Client: The target is a putative MmcQ-like protein from Ketogulonicigenium: MMQSIDLHAVTFEHAGAKLGVAMTQPFGPGADVFKLRDKMFCMTMTYQGAPAVTLKCDPERSRFLRDIHPSIIPGYHMNKQHWITVTAGPGVDADLLRFLLDEAYTLIWQSLPKAQRPPLAPG

The starting binder is a nanobody, numbered sequentially along its chain: EVQLVESGGGLVQAGGSLRLSCVASGIGASLQYAAWYRQPPGNERDWVATIIMDDLKYADSVKGRFTVSRDNAKNTLYLQMNSLEPEDTATYYCWDFIPEIWGQGTLVTVSS

This is the structural model for those sequences.
Amino acid sequence: MMQSIDLHAVTFEHAGAKLGVAMTQPFGPGADVFKLRDKMFCMTMTYQGAPAVTLKCDPERSRFLRDIHPSIIPGYHMNKQHWITVTAGPGVDADLLRFLLDEAYTLIWQSLPKAQRPPLAPG
Amino acid sequence: EVQLVESGGGLVQAGGSLRLSCVASGIGASLQYAAWYRQPPGNERDWVATIIMDDLKYADSVKGRFTVSRDNAKNTLYLQMNSLEPEDTATYYCWDFIPEIWGQGTLVTVSS
């Protein structure tokens, strides 16, 4: 029997530890938004009764991930801004989630003026 | 330029109903990840309701009385407010998460 990871706990630990990150609840209780310099890169939430995480994602990576993982579904994707929603399922483990969180943070980091970017942490 | 414009506010007697609209204009505004807030006179903005993709959430104080809906063809978010109470008096704001933007608000006054 495959055990589901705790998507929210992994996200709180990994995204919350990144430099310059603030956490707010603009959608009310039960949804936590993680921002770098006022720009979101991920959000923990409940979707259709189950824990989920919405992340900023590169469009090609989004397509690849969604082809492989039934539990990764499209989020917002307009004007070259792409988001995916991750739910528990086969192949979705903590290492994948941490990788996606790193990617989401980096996408926002790259969008900032160079003077506003926090130093990248080792790892 | 992205803009959100609320409308539909006004004066209503307790027990009455109003329907607020929030029209999004500009490239990128979709109201897919959106919320309603309200600011009672002399108080801070309070969260009222949320629509994230297909999921809806409501503050306990409005649950059962308020309903959020979205018309994608009109790029419009609605807040149907029924059984209004004087404590619902506030300026109501819509908020879109991506891009992050607030409307300018519409005033709702509920008289006893």

How does it sit?

Consultant: Every structure and outcome here is computed, and none comes from an experiment. The binder's Tyr33, Trp47, Thr50, Ile52, Trp95 and Phe97 gather around Phe27, on a target loop whose backbone forms hydrogen bonds with binder Tyr37, Trp47 and Thr50. In CDR2, Met53 and Asp55 lie against target Tyr47. In CDR3, Ile98 meets target Tyr76 and Trp83, while Glu100 pairs with target Lys35.

Client: The first round is Asp55Arg. What happens?

Consultant: It ranks far lower. Aspartate rests on target Tyr47 and hydrogen-bonds to the Gln48 backbone, whereas arginine yields no reliable binding arrangement. A longer, oppositely charged side chain may not suit this edge.

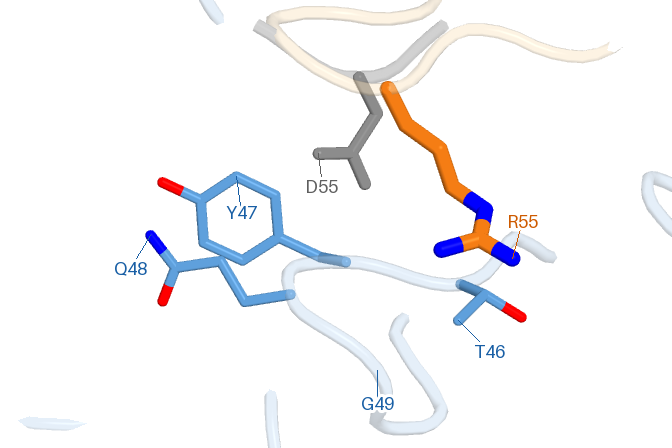
Asp55Arg near target Tyr47 and Gln48, with the old side chain gray, the new one orange and target residues blue. Here and below, any dashes link polar atoms that lie close in one sampled model; some don't hold up in repeat predictions, and the text doesn't count them.

Client: And Phe97Leu, in CDR3?

Consultant: Predicted affinity increases greatly, and this becomes the working design. Leucine keeps the ring's contacts with target Phe27, Val33 and Met40 and adds Met43. Binder Ala35, Met53 and Ile98 also gain packing, although Tyr33 leaves target Thr54. The smaller, branched side chain probably lets these greasy surfaces settle together.

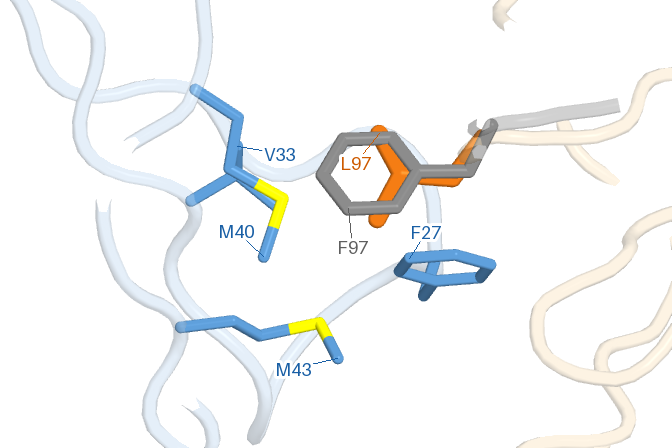
Phe97Leu among target Phe27, Val33, Met40 and Met43.

Client: What about Ala34Val, in CDR1?

Consultant: It ranks about the same and is not kept. Either residue only grazes target Phe27, and the contacts gained and lost elsewhere appear to balance.

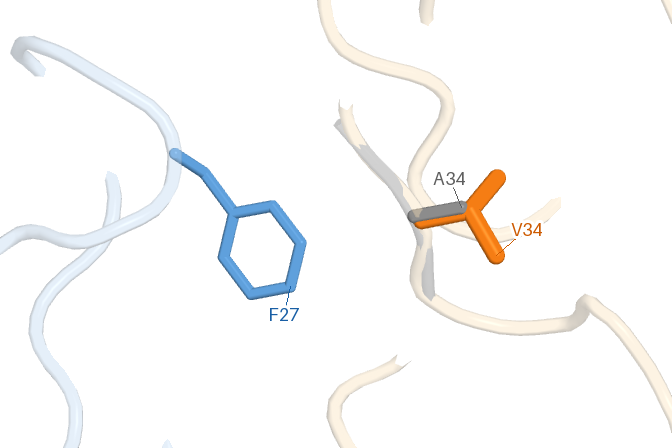
Ala34Val with target Phe27.

Client: How does Lys57Arg fare, in CDR2?

Consultant: It is predicted to strengthen binding and joins the working design. Lysine merely brushes target Pro29, Gly30 and Thr46. Arginine lies against Gly30 and hydrogen-bonds to Thr46 and the Pro29 backbone, plausibly because its broad tip donates in several directions. Binder Asp54 also engages target Tyr47 and Gln48.

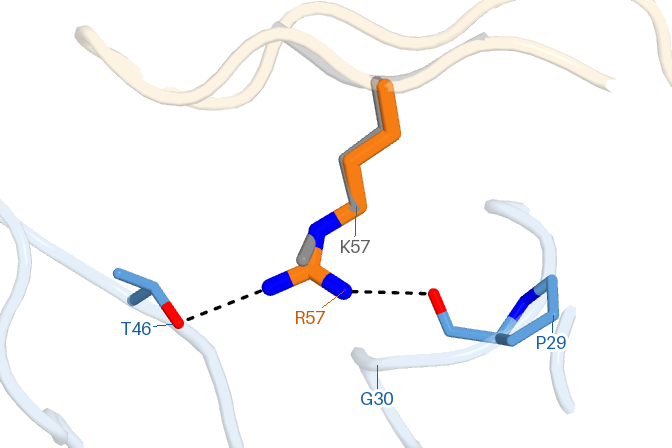
Lys57Arg beside target Pro29, Gly30 and Thr46.

Client: What does Glu100Asp do?

Consultant: Predicted affinity decreases, so glutamate stays. Both acids form the salt bridge to target Lys35, but binder Ile98 loses touch with target Met40. Perhaps CDR3 shifts to let the shorter acid reach.

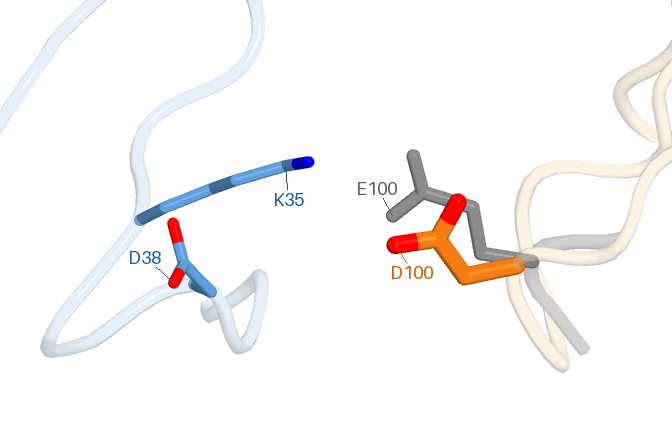
Glu100Asp with target Lys35 and Asp38.

Client: And Asp54Tyr, in CDR2?

Consultant: That mutation is predicted to weaken binding sharply. Aspartate contacts target Tyr47 and Gln48 and bonds to the latter's backbone, while tyrosine finds no lasting partner. Binder Asp55 takes up similar contacts, apparently without making up the loss.

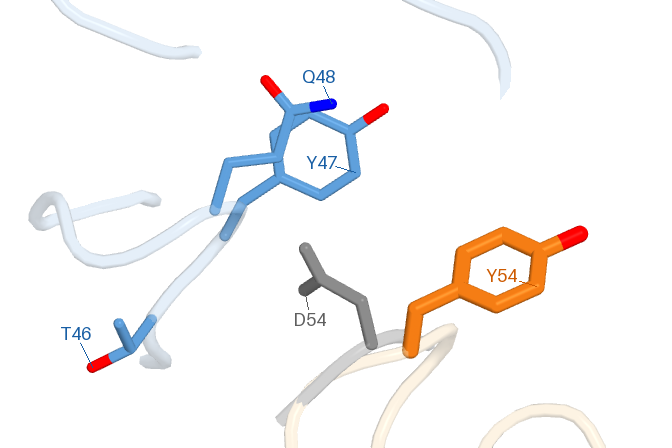
Asp54Tyr near target Thr46, Tyr47 and Gln48.

Client: How about Ile52Leu, in the same loop?

Consultant: Predicted affinity is essentially unchanged, and isoleucine stays. Both isomers touch target Phe27, Met43 and Met45, suggesting that this hydrophobic patch accepts either branching pattern.

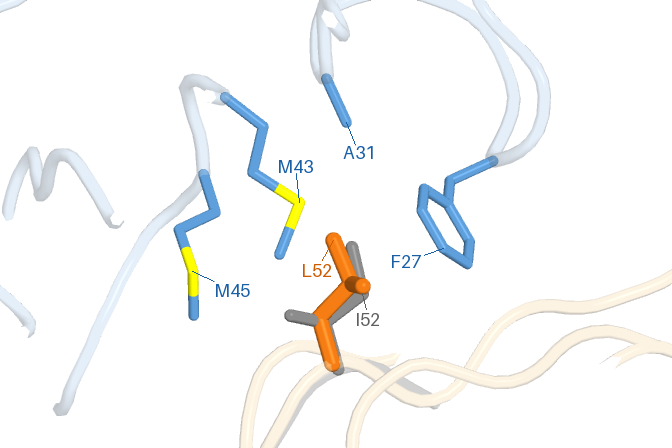
Ile52Leu among target Phe27, Ala31, Met43 and Met45.

Client: What comes of Ile98Asp?

Consultant: It ranks far below the working design. Isoleucine nestles against target Met40, Tyr76 and Trp83, but aspartate hardly reaches the surface. The binder's Gly28 also loses its backbone hydrogen bond to target Tyr76. A small charged group that prefers water is probably a poor match for methionine and aromatic rings.

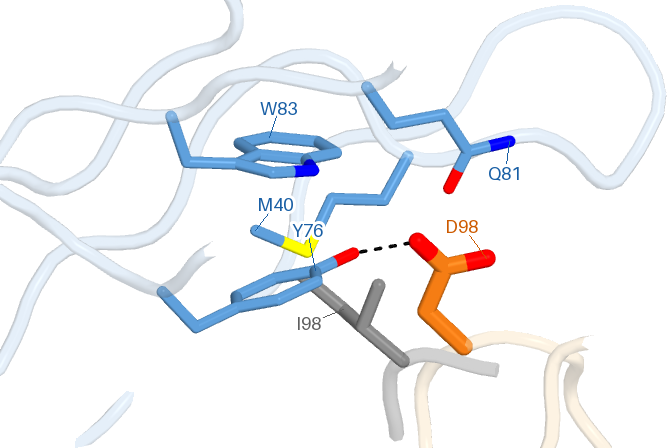
Ile98Asp with target Met40, Tyr76, Gln81 and Trp83.

Client: The next round pairs Ile27Val in CDR1 with Trp95Phe in CDR3. The result?

Consultant: Together they are predicted to impair binding severely. Valine largely gives up isoleucine's contact with target Asn79, while phenylalanine still meets target Pro26 and Phe27, as tryptophan does. Both side chains shrink and may cover less surface, but neither can be blamed alone.

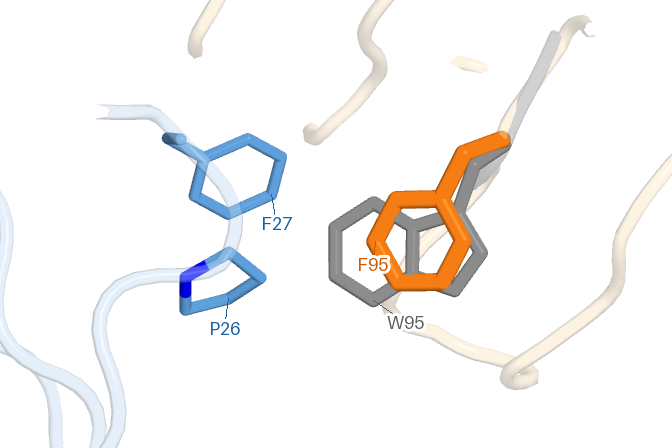
Trp95Phe beside target Pro26 and Phe27.

Client: And Tyr33Arg in CDR1, together with Arg57Leu?

Consultant: The pair ranks far lower, with no dependable placement on the target. In the working design, Tyr33 touches target Phe27, Met43 and Tyr76 and bonds to the Tyr76 backbone. Arginine would bring charge into that nonpolar patch, and leucine cannot make binder Arg57's hydrogen bonds. Either change could be responsible.

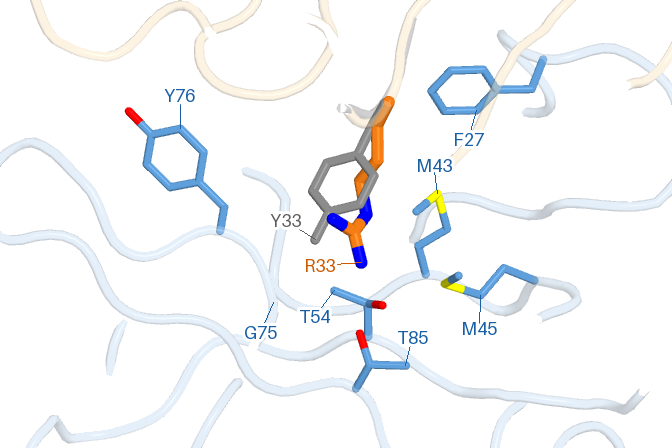
Tyr33Arg laid onto the earlier design's pose, near target Phe27, Met43 and Tyr76.

Client: What about Thr50Trp, in CDR2?

Consultant: Predicted affinity decreases steeply. Threonine sits against target Phe27 and hydrogen-bonds to its backbone, whereas the variant has no convincing fit. A wide, rigid ring system may crowd the target loop.

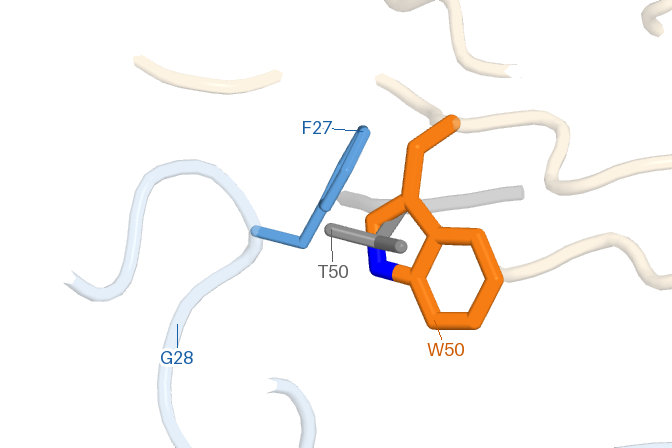
Thr50Trp with target Phe27 and Gly28.

Client: How does Arg57Asp do?

Consultant: It is predicted to diminish binding greatly, and how the variant would sit is uncertain. Short, negative aspartate presumably cannot replace the hydrogen bonds that arginine offers target Thr46 and the Pro29 backbone.

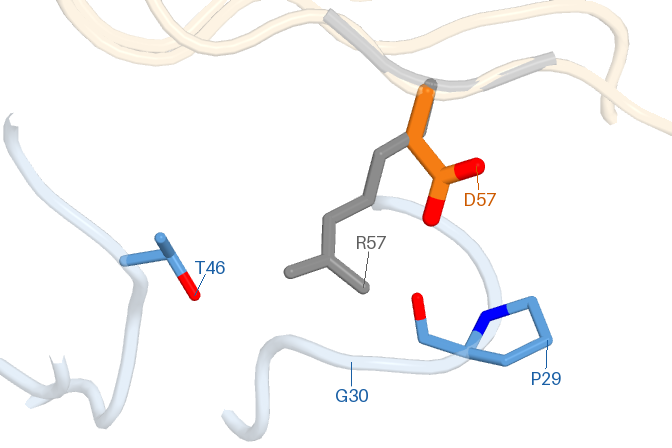
Arg57Asp laid onto the earlier design's pose, beside target Pro29, Gly30 and Thr46.

Client: And Ala35Gln, in CDR1?

Consultant: It ranks much lower. Glutamine keeps alanine's contact with target Phe27 and adds a hydrogen bond to the target's Pro26 backbone. However, binder Tyr33 loses its packing with target Phe27 and its bond to Tyr76. The extra bulk may disturb neighbours more than the new bond repays.

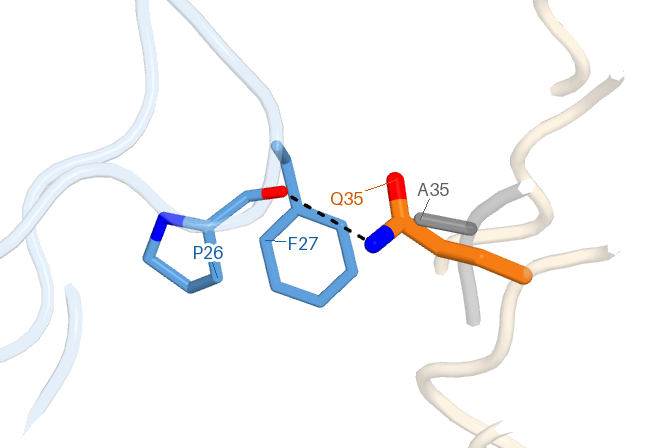
Ala35Gln near target Pro26 and Phe27.

Client: What does Thr50Gln give?

Consultant: It is predicted to weaken binding substantially. Glutamine still touches target Phe27, but its backbone hydrogen bond goes to target Gly28 instead. Binder Trp47 and Asp54 lose their bonds to the target backbone, so the disturbance seems to spread.

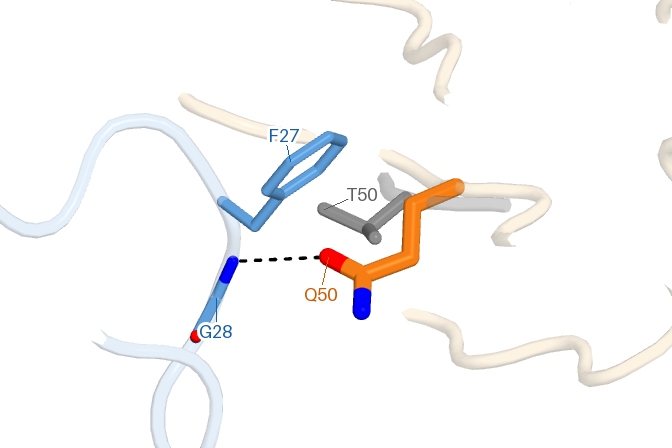
Thr50Gln with target Phe27 and Gly28.

Client: How about Thr50Arg together with Ile98Phe?

Consultant: The pair is predicted to improve binding, and both enter the working design. Arginine preserves threonine's contacts with target Phe27 and adds a hydrogen bond to the target's Pro29 backbone. Phenylalanine meets target Met40, Tyr76 and Trp83 as isoleucine does, and its ring may suit those aromatic neighbours. The gain comes despite binder Tyr33 leaving target Tyr76 and binder Ala35 leaving target Phe27. Neither mutation appears alone, so the credit cannot be divided.

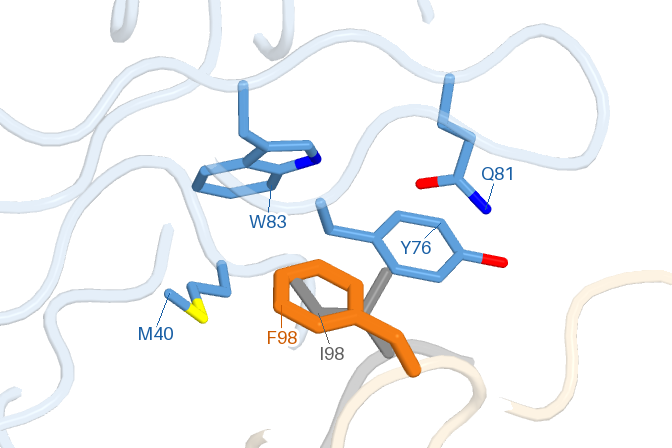
Ile98Phe among target Met40, Tyr76, Gln81 and Trp83.

Client: And Ile52Ala?

Consultant: Predicted affinity decreases sharply. Isoleucine spans target Phe27, Met43 and Met45, whereas alanine only skims Met45 and Thr46. That likely leaves a gap, which new contacts from binder Tyr33 and Met53 do not offset.

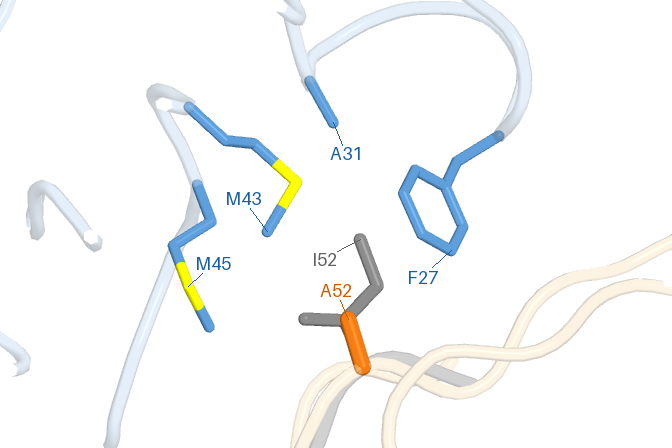
Ile52Ala among target Phe27, Ala31, Met43 and Met45.

Client: Which design comes out best overall?

Consultant: The one carrying Thr50Arg, Lys57Arg, Phe97Leu and Ile98Phe. It ranks far higher than the start, and its interface is predicted with confidence.

Its sequence is: EVQLVESGGGLVQAGGSLRLSCVASGIGASLQYAAWYRQPPGNERDWVARIIMDDLRYADSVKGRFTVSRDNAKNTLYLQMNSLEPEDTATYYCWDLFPEIWGQGTLVTVSS

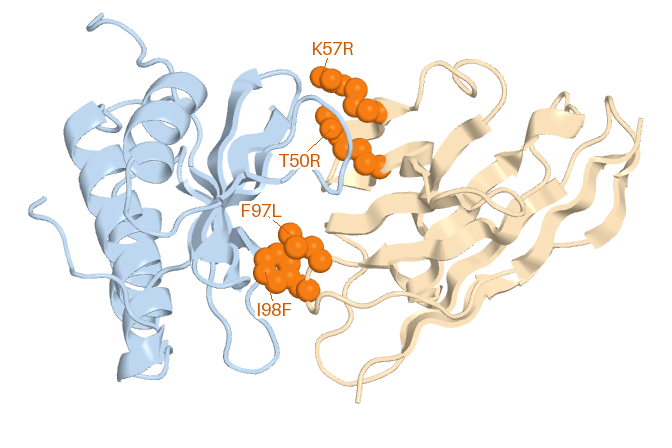
The whole final complex, with the target pale blue, the binder pale orange and side chains that differ from the start as orange spheres.

Client: So what does this target want from a binder?

Consultant: The predictions favor a snug hydrophobic surround for target Phe27 and the nearby methionines, built from binder Tyr33, Trp47, Ile52, Trp95 and Leu97. Fit seems to count for more than bulk: leucine outranks phenylalanine at 97, while 52 takes isoleucine or leucine but fares badly with alanine. Binder position 98 favors a hydrophobic side chain over an acid, facing target Met40, Tyr76 and Trp83.

They also favor hydrogen-bond donors toward the target loop's backbone, from binder Tyr37, Trp47 and position 50. Threonine serves at 50, as does arginine alongside Phe98, but tryptophan and glutamine rank poorly. Arginine is preferred at binder position 57, although its earlier contacts are not evident in the final interface. Around the edge, the predictions favor keeping binder Asp54 and Asp55 near target Thr46 to Gln48, and Glu100 opposite target Lys35.

On the binder, they argue against reversing the charge at 55 or 57, and against tyrosine at 54 or glutamine at 35, where a new hydrogen bond comes at the expense of established contacts.